Fitting a nanobody to a calponin-homology domain

The site on this amniote calponin-homology domain poses a mixed chemical problem. Leucines and a phenylalanine offer greasy surface across helices and loops, but charged side chains and backbone groups lie among them. A binder must cover the first kind of surface without stranding the second away from water.

Target: MNPEEQIVTWLISLGVLNSPKKIVDDPEGFLKTSLKDGTVLCKLINRLLPGSAEKYCLEPKNEADCISNIEEFLKGCALLKVEVFDPHDLYTGDQFFKVLSTLTAVNKATEGFTLCFAVM

Starting nanobody: QVQLQESGGGLEQAGDSLRLSCAASGLTSSDYDDGWFRQAPGKEREFVAYIDSDGRFTYYTNSVKGRFTISRDNAKNTVYLQMNSLKPEDTAVYYCARDKESIIRFLRGNPQYWGQGTQVTVSS

Co-folded model of the target and the binder:
């Protein structure tokens, strides 16, 4: 399974990304579209570090809303001390390999403690 | 030799404020993340608050969020916990802790260095 497919599977398993109704033949394109507005990423970081992205835009309407959401996610990444990407790398999709690298690192840094904070 | 020493604990009434200090020696503060833990009688020690090495990022357990503030002064090699709006449920021995890695060491309850603890008692 390539990194894009692993990330899609992981995000679906956490309940932050909806399972697609059809077979995904372009996992990278699916991720670019699904993550662009930053809402899925804010849900992700709140699952991993509850309360870390308290205020994010639930229905982003413009670039500024999307960038603001992505920035909230990246603050949580800083707590995990993983290498981050520029919000525009995700928003434009031009440097998407950096986004995948960060998500892979977040997955690895948080392995084994997802949802454990709810019972601690 | 590395030492962490808490101070500032005591007896308070509900609604009062208290400030804890943690003096570190034998370590350069700017190289380390810091945190506070607490242990109530008959309970396991629990995570309270975290601050990174340069003071840019903080994280709190839900029960203290908005009431407690962690801060640091690297020039004095000291970490603080400002506790406002104290509740009887805050009664515990409070420990400071220090580690180089990341918040994950603190959330797992396994930072490398620990203080000896200071008692905080909050009466109703």
């Amino acid at each position: 399974m390539n990194p894009e497919e692993q990330i899609v599977t992981w995000l679906i398993s956490l309940g932050v990304l909806n399972s697609p109704k059809k077979i995904v033949d372009d996992p990278e394109g699916f991720l670019k579209t699904s993550l662009k507005d930053g809402t899925v990423l804010c849900k992700l970081i709140n699952r991993l570090l509850p309360g870390s992205a308290e205020k994010y835009c639930l229905e982003p309407k413009n670039e500024a809303d999307c960038i603001s959401n992505i920035e909230e996610f990246l603050k949580g990444c800083a707590l995990l001390k993983v290498e981050v990407f520029d919000p525009h790398d995700l928003y434009t999709g031009d440097q998407f390999f950096k986004v995948l690298s960060t998500l892979t690192a977040v997955n690895k840094a948080t392995e084994g403690f997802t949802l454990c904070f709810a019972v601690m | 030799q590395v030492q962490l020493q808490e101070s500032g604990g005591g007896l308070e009434q509900a609604g009062d404020s208290l400030r804890l200090s943690c003096a570190a020696s034998g370590l350069t503060s700017s190289d380390y993340d810091d945190g506070w833990f607490r242990q109530a009688p008959g309970k396991e020690r629990e995570f309270v608050a975290y601050i990174d090495s340069d003071g840019r990022f903080t994280y709190y357990t839900n029960s203290v969020k908005g009431r407690f503030t962690i801060s640091r002064d690297n020039a004095k090699n000291t970490v603080y916990l400002q506790m406002n709006s104290l509740k009887p449920e805050d009664t515990a021995v409070y420990y400071c802790a220090r580690d180089k890695e990341s918040i994950i060491r603190f959330l797992r309850g396994n930072p490398q260095y620990w203080g000896q603890g200071t008692q905080v008692t909050v009466s109703s």

All structures and binding outcomes here are a model's predictions, not measurements. Residues are numbered sequentially along each chain, not by an antibody scheme. Each step edits the template, the best nanobody so far.

Problem: The backbone of Glu101, in the nanobody's CDR3, hydrogen-bonds to target Lys81. Does E101R favour or disfavour binding?

Solution: It is predicted to disfavour binding, and the model finds no reliable placement. A positive charge near the lysine may be unwelcome.

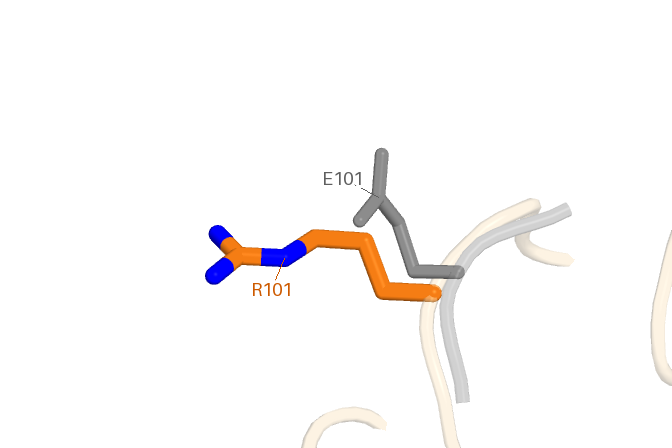
E101R, with no target residue near enough to draw; close-ups show old side chains gray, new ones orange and target residues blue. Throughout, dashed lines are the polar contacts of just the one model drawn; the text follows the consensus of the predictions, so the two can differ.

Problem: Tyr59 in CDR2 lies against target Leu49 and Leu79 and hydrogen-bonds to the backbone of Pro50. If only improvements are kept, does Y59D qualify?

Solution: It doesn't; predicted binding falls sharply, leaving no dependable pose. Short, charged aspartate probably cannot replace the ring's cover of the leucines.

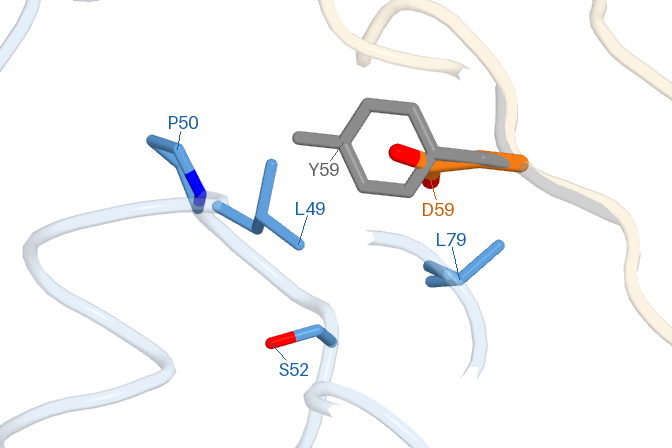
Y59D laid onto the earlier pose, with target Leu49, Pro50, Ser52 and Leu79.

Problem: Leu107 in CDR3 rests on target Phe113, while Tyr59 covers the target's Leu49 and Leu79. In which direction does Y59D/L107W push binding?

Solution: Steeply downward, the model predicts, and docking is uncertain. Y59D alone does similar damage, so little can be learned about tryptophan.

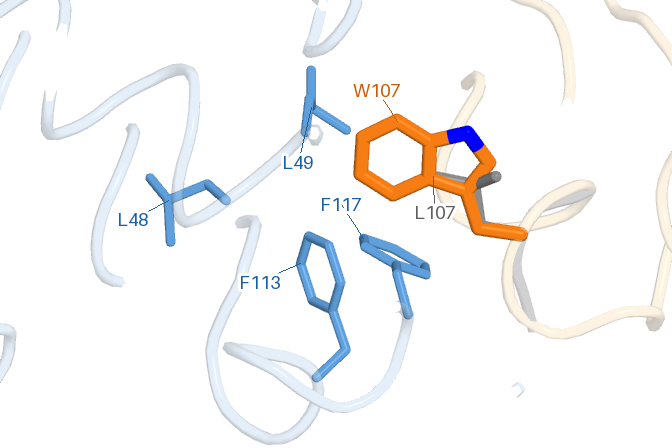
L107W laid onto the earlier pose, with target Leu48, Leu49, Phe113 and Phe117.

Problem: Phe57 in CDR2 sits against target Ala78 and Leu79. Is the F57Y variant predicted to bind more strongly?

Solution: Yes, it appears to, and it becomes the template. Tyrosine touches the same residues, so contacts do not explain the gain. Its hydroxyl may suit a partly exposed position.

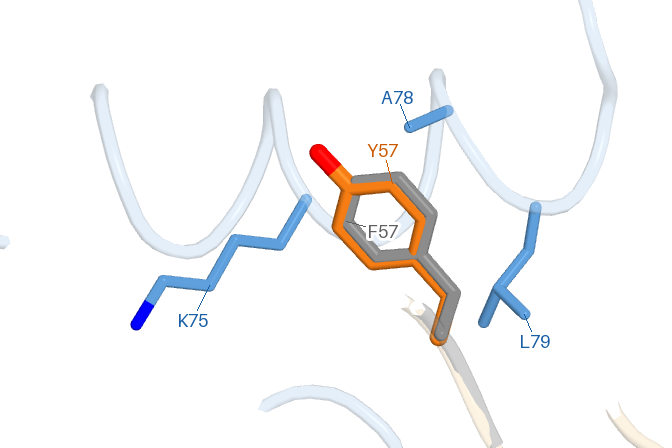
F57Y with target Lys75, Ala78 and Leu79.

Problem: In CDR3, Ile103 contacts target Leu79, while Arg108 touches target Phe113 and hydrogen-bonds to the backbone of Glu111. Would I103W/R108L be expected to raise or lower binding?

Solution: Lower it greatly, most likely; no convincing complex emerges. Tryptophan may crowd the interface, and leucine cannot make arginine's side-chain hydrogen bond, but their effects cannot be separated.

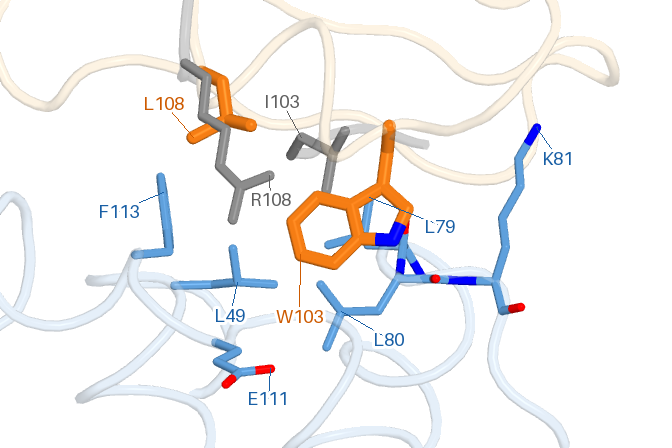
I103W/R108L laid onto the earlier pose, with target Leu79, Leu80, Lys81, Glu111 and Phe113.

Problem: Thr58 in CDR2 only grazes target Leu79. Does T58E favour or disfavour binding?

Solution: Neither, by prediction, so the template stands. Glutamate is equally peripheral, and its charge probably stays in water.

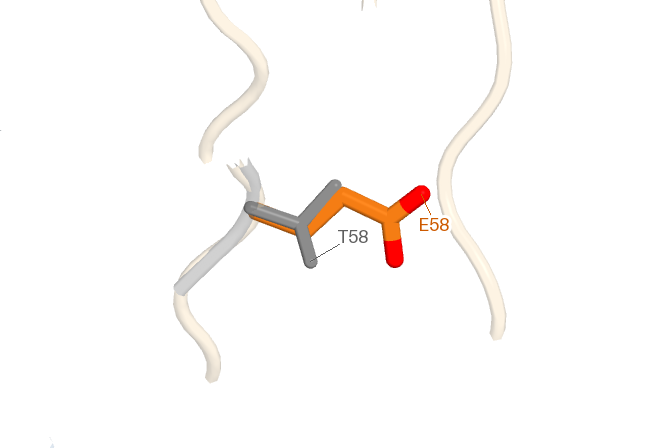
T58E, with no target residue near enough to draw.

Problem: In CDR3, Ile104 meets target Leu80 and Phe113, while Phe106 has no lasting target contact. Does I104L/F106Y qualify as an improvement?

Solution: It does; predicted binding goes up, and both edits enter the template. Leu104 keeps the old contacts and adds target Thr110, while Tyr106 remains unengaged. The hydrogen bonds from nanobody Glu101 and Arg108 disappear. Leucine's different branching may fit better, though neither edit is tested alone.

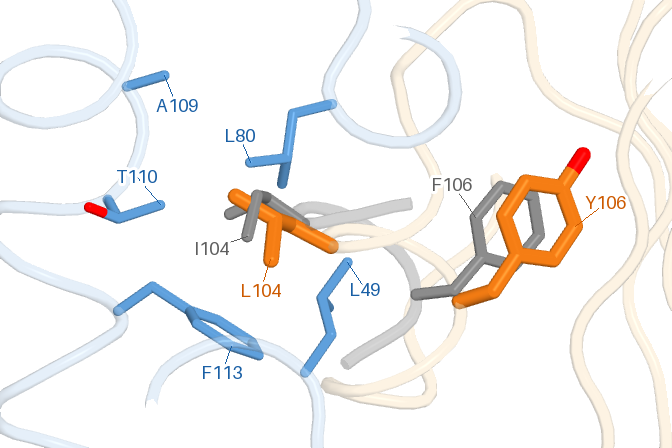
I104L/F106Y with target Leu49, Leu80, Ala109, Thr110 and Phe113.

Problem: Nanobody Leu104 now nestles among target Leu80, Thr110 and Phe113. In which direction does L104F push binding?

Solution: Far downward in the prediction, with no trustworthy pose. The rigid ring is probably too large for this space.

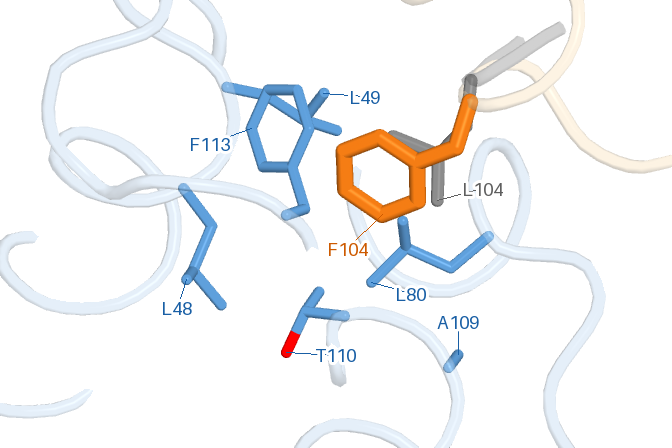
L104F with target Leu49, Leu80, Ala109, Thr110 and Phe113.

Problem: Asp33 in CDR1 forms a salt bridge with target Lys81. Is the D33K variant predicted to bind more strongly?

Solution: No, it appears to bind much more weakly, and its placement is unresolved. Reversing the charge presumably turns attraction into repulsion.

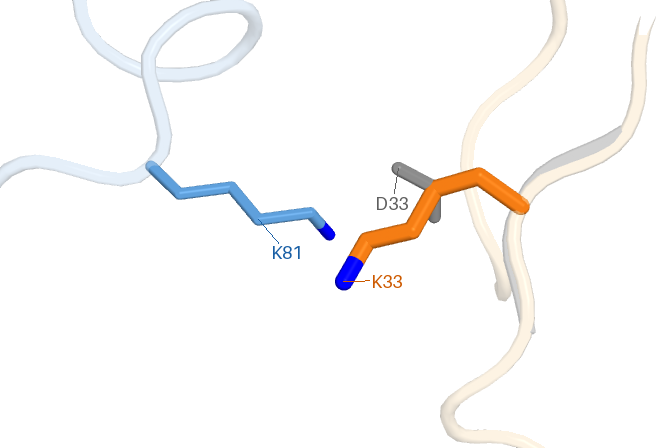
D33K laid onto the earlier pose, with target Lys81.

Problem: In the current template, Tyr57 lies along target Lys75, Ala78 and Leu79. Would Y57F be expected to raise or lower binding?

Solution: Lower it, most likely. Phenylalanine keeps those partners, and nanobody Leu107 even gains target Phe117. Contacts again fail to explain the difference, but the preference for tyrosine holds in both directions.

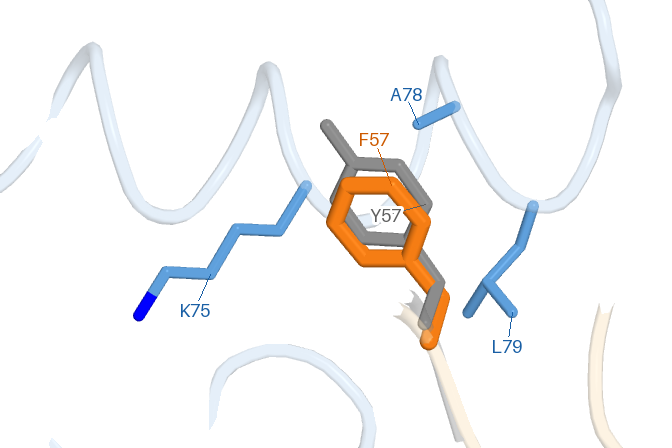
Y57F with target Lys75, Ala78 and Leu79.

Problem: Nanobody Tyr57 spans that same helical stretch of the target, from Lys75 to Leu79. Does Y57R favour or disfavour binding?

Solution: The model says it disfavours binding. Arginine retains only target Ala78. A flexible cation probably covers the helix less well than a ring, especially beside a lysine.

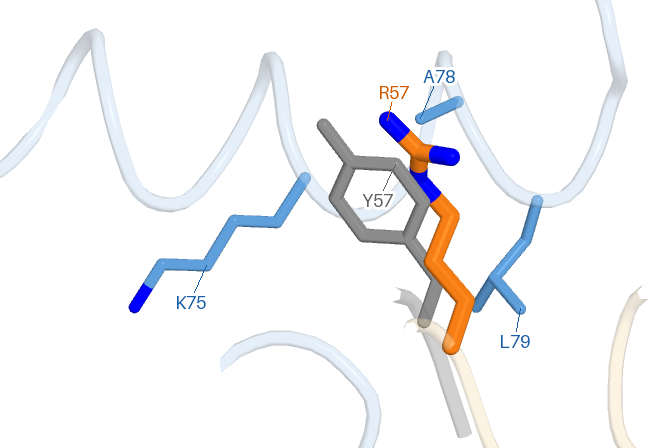
Y57R with target Lys75, Ala78 and Leu79.

Problem: Nanobody Tyr59 contacts target Leu49, Ser52 and Leu79 and bonds to the Pro50 backbone. Does Y59N qualify as an improvement?

Solution: It doesn't; computed binding drops steeply. Asparagine merely brushes target Pro50, and the nanobody shifts. Its Asp52 reaches target Leu79, and its Tyr57 leaves Lys75 for Pro50 and Gly51. Its Tyr50 loses Leu79, and the Asp33 salt bridge breaks. Since neutral asparagine also fares badly, losing the ring probably matters beyond aspartate's charge.

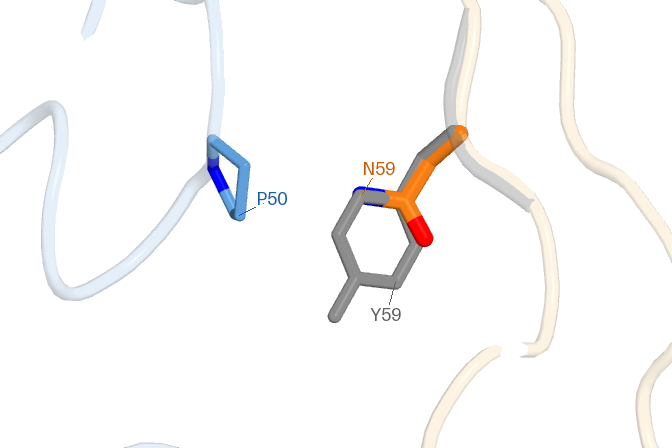
Y59N with target Pro50, the old binder laid onto the new pose.

Problem: Ser102 in CDR3 tucks against target Leu80 and Lys81. In which direction does S102R push binding?

Solution: Strongly downward, by prediction, and the model cannot settle on a complex. Arginine likely brings too much bulk, along with positive charge beside the lysine.

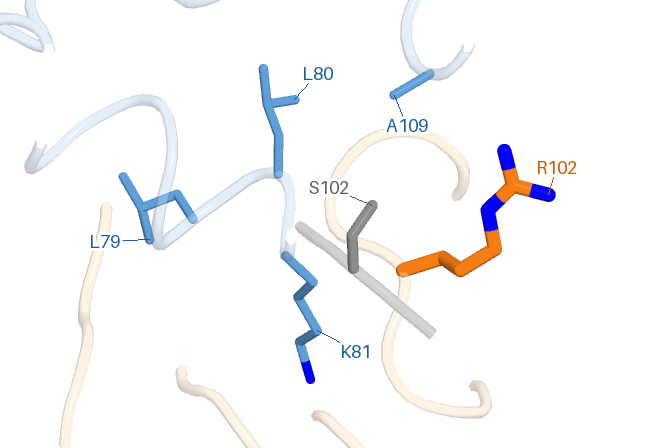
S102R with target Leu79, Leu80, Lys81 and Ala109.

Problem: Nanobody Asp33 pairs with target Lys81, and nanobody Leu107 leans on target Phe113. Is the D33A/L107F variant predicted to bind more strongly?

Solution: No, it appears far weaker, with no credible docking. Alanine cannot form the salt bridge, which may be enough, but the larger ring at 107 could also contribute.

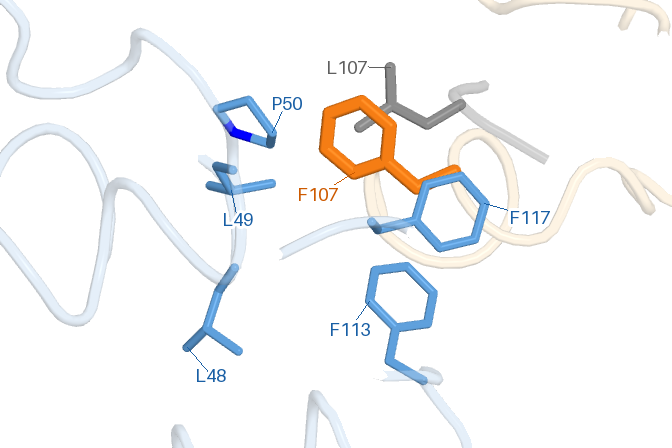
L107F with target Leu48, Leu49, Pro50, Phe113 and Phe117.

Problem: Nanobody Ile103 touches target Leu49 and Leu79 and shares a backbone-to-backbone hydrogen bond with Leu79. Would I103V be expected to raise or lower binding?

Solution: Raise it, most likely, and this becomes the template. Valine preserves these interactions, so they do not account for the gain. A smaller branched side chain may simply seat more easily.

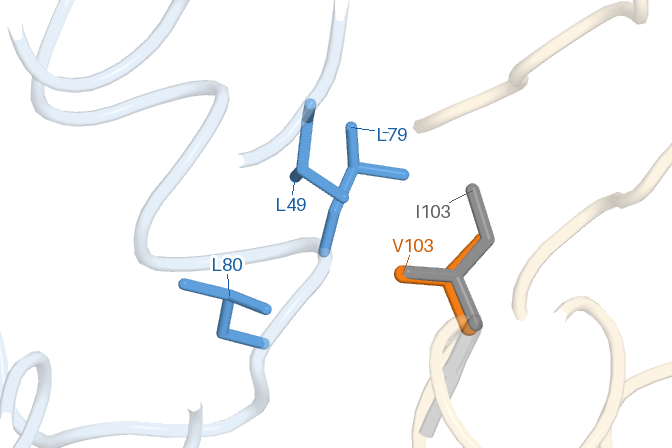
I103V with target Leu49, Leu79 and Leu80.

Problem: Nanobody Leu104 fills the space between target Leu80, Thr110 and Phe113. Does L104S favour or disfavour binding?

Solution: It disfavours predicted binding. Serine keeps target Phe113 and hydrogen-bonds to the Ala109 backbone, while nanobody Arg108 bonds to the backbones of Ala109 and Glu111. However, position 104 loses Leu80 and Thr110, nanobody Tyr57 loses Lys75, and Val103 loses Leu49. The new polar bonds apparently do not repay the lost packing.

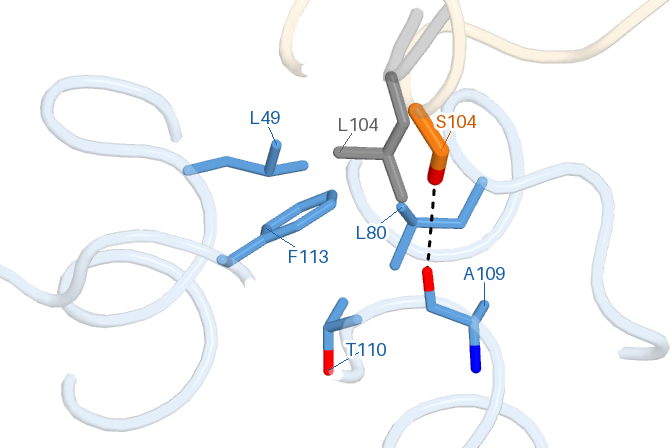
L104S with target Leu49, Leu80, Ala109, Thr110 and Phe113.

The best design carries F57Y/I103V/I104L/F106Y. It is predicted to bind far better than the starting nanobody, with moderate confidence in the modelled interface.

Final nanobody: QVQLQESGGGLEQAGDSLRLSCAASGLTSSDYDDGWFRQAPGKEREFVAYIDSDGRYTYYTNSVKGRFTISRDNAKNTVYLQMNSLKPEDTAVYYCARDKESVLRYLRGNPQYWGQGTQVTVSS

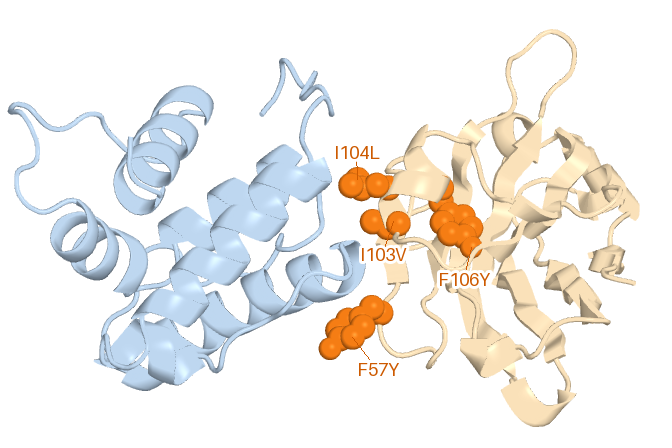
The final complex, with the target pale blue, the binder pale orange and side chains that differ from the start as orange spheres.

For this target, the predictions favour closely fitted hydrophobic cover with polar anchors around it. The nanobody's Tyr50, Tyr57, Tyr59 and Val103 gather around target Leu79. Position 59 prefers tyrosine to short polar residues, 57 prefers it to phenylalanine or arginine, and 103 prefers valine to isoleucine. Leucines at 104 and 107 cover target Phe113, with 104 suiting a medium aliphatic side chain better than a ring or serine.

Near target Lys81, the predictions favour an acid at nanobody position 33 and a small residue at 102. Framework Lys65 supplies another salt bridge, to target Glu54, though no step tests it. The changes to avoid are positive charge near target Lys81, extra bulk at nanobody positions 102 to 104, and trading hydrophobic packing for hydrogen bonds.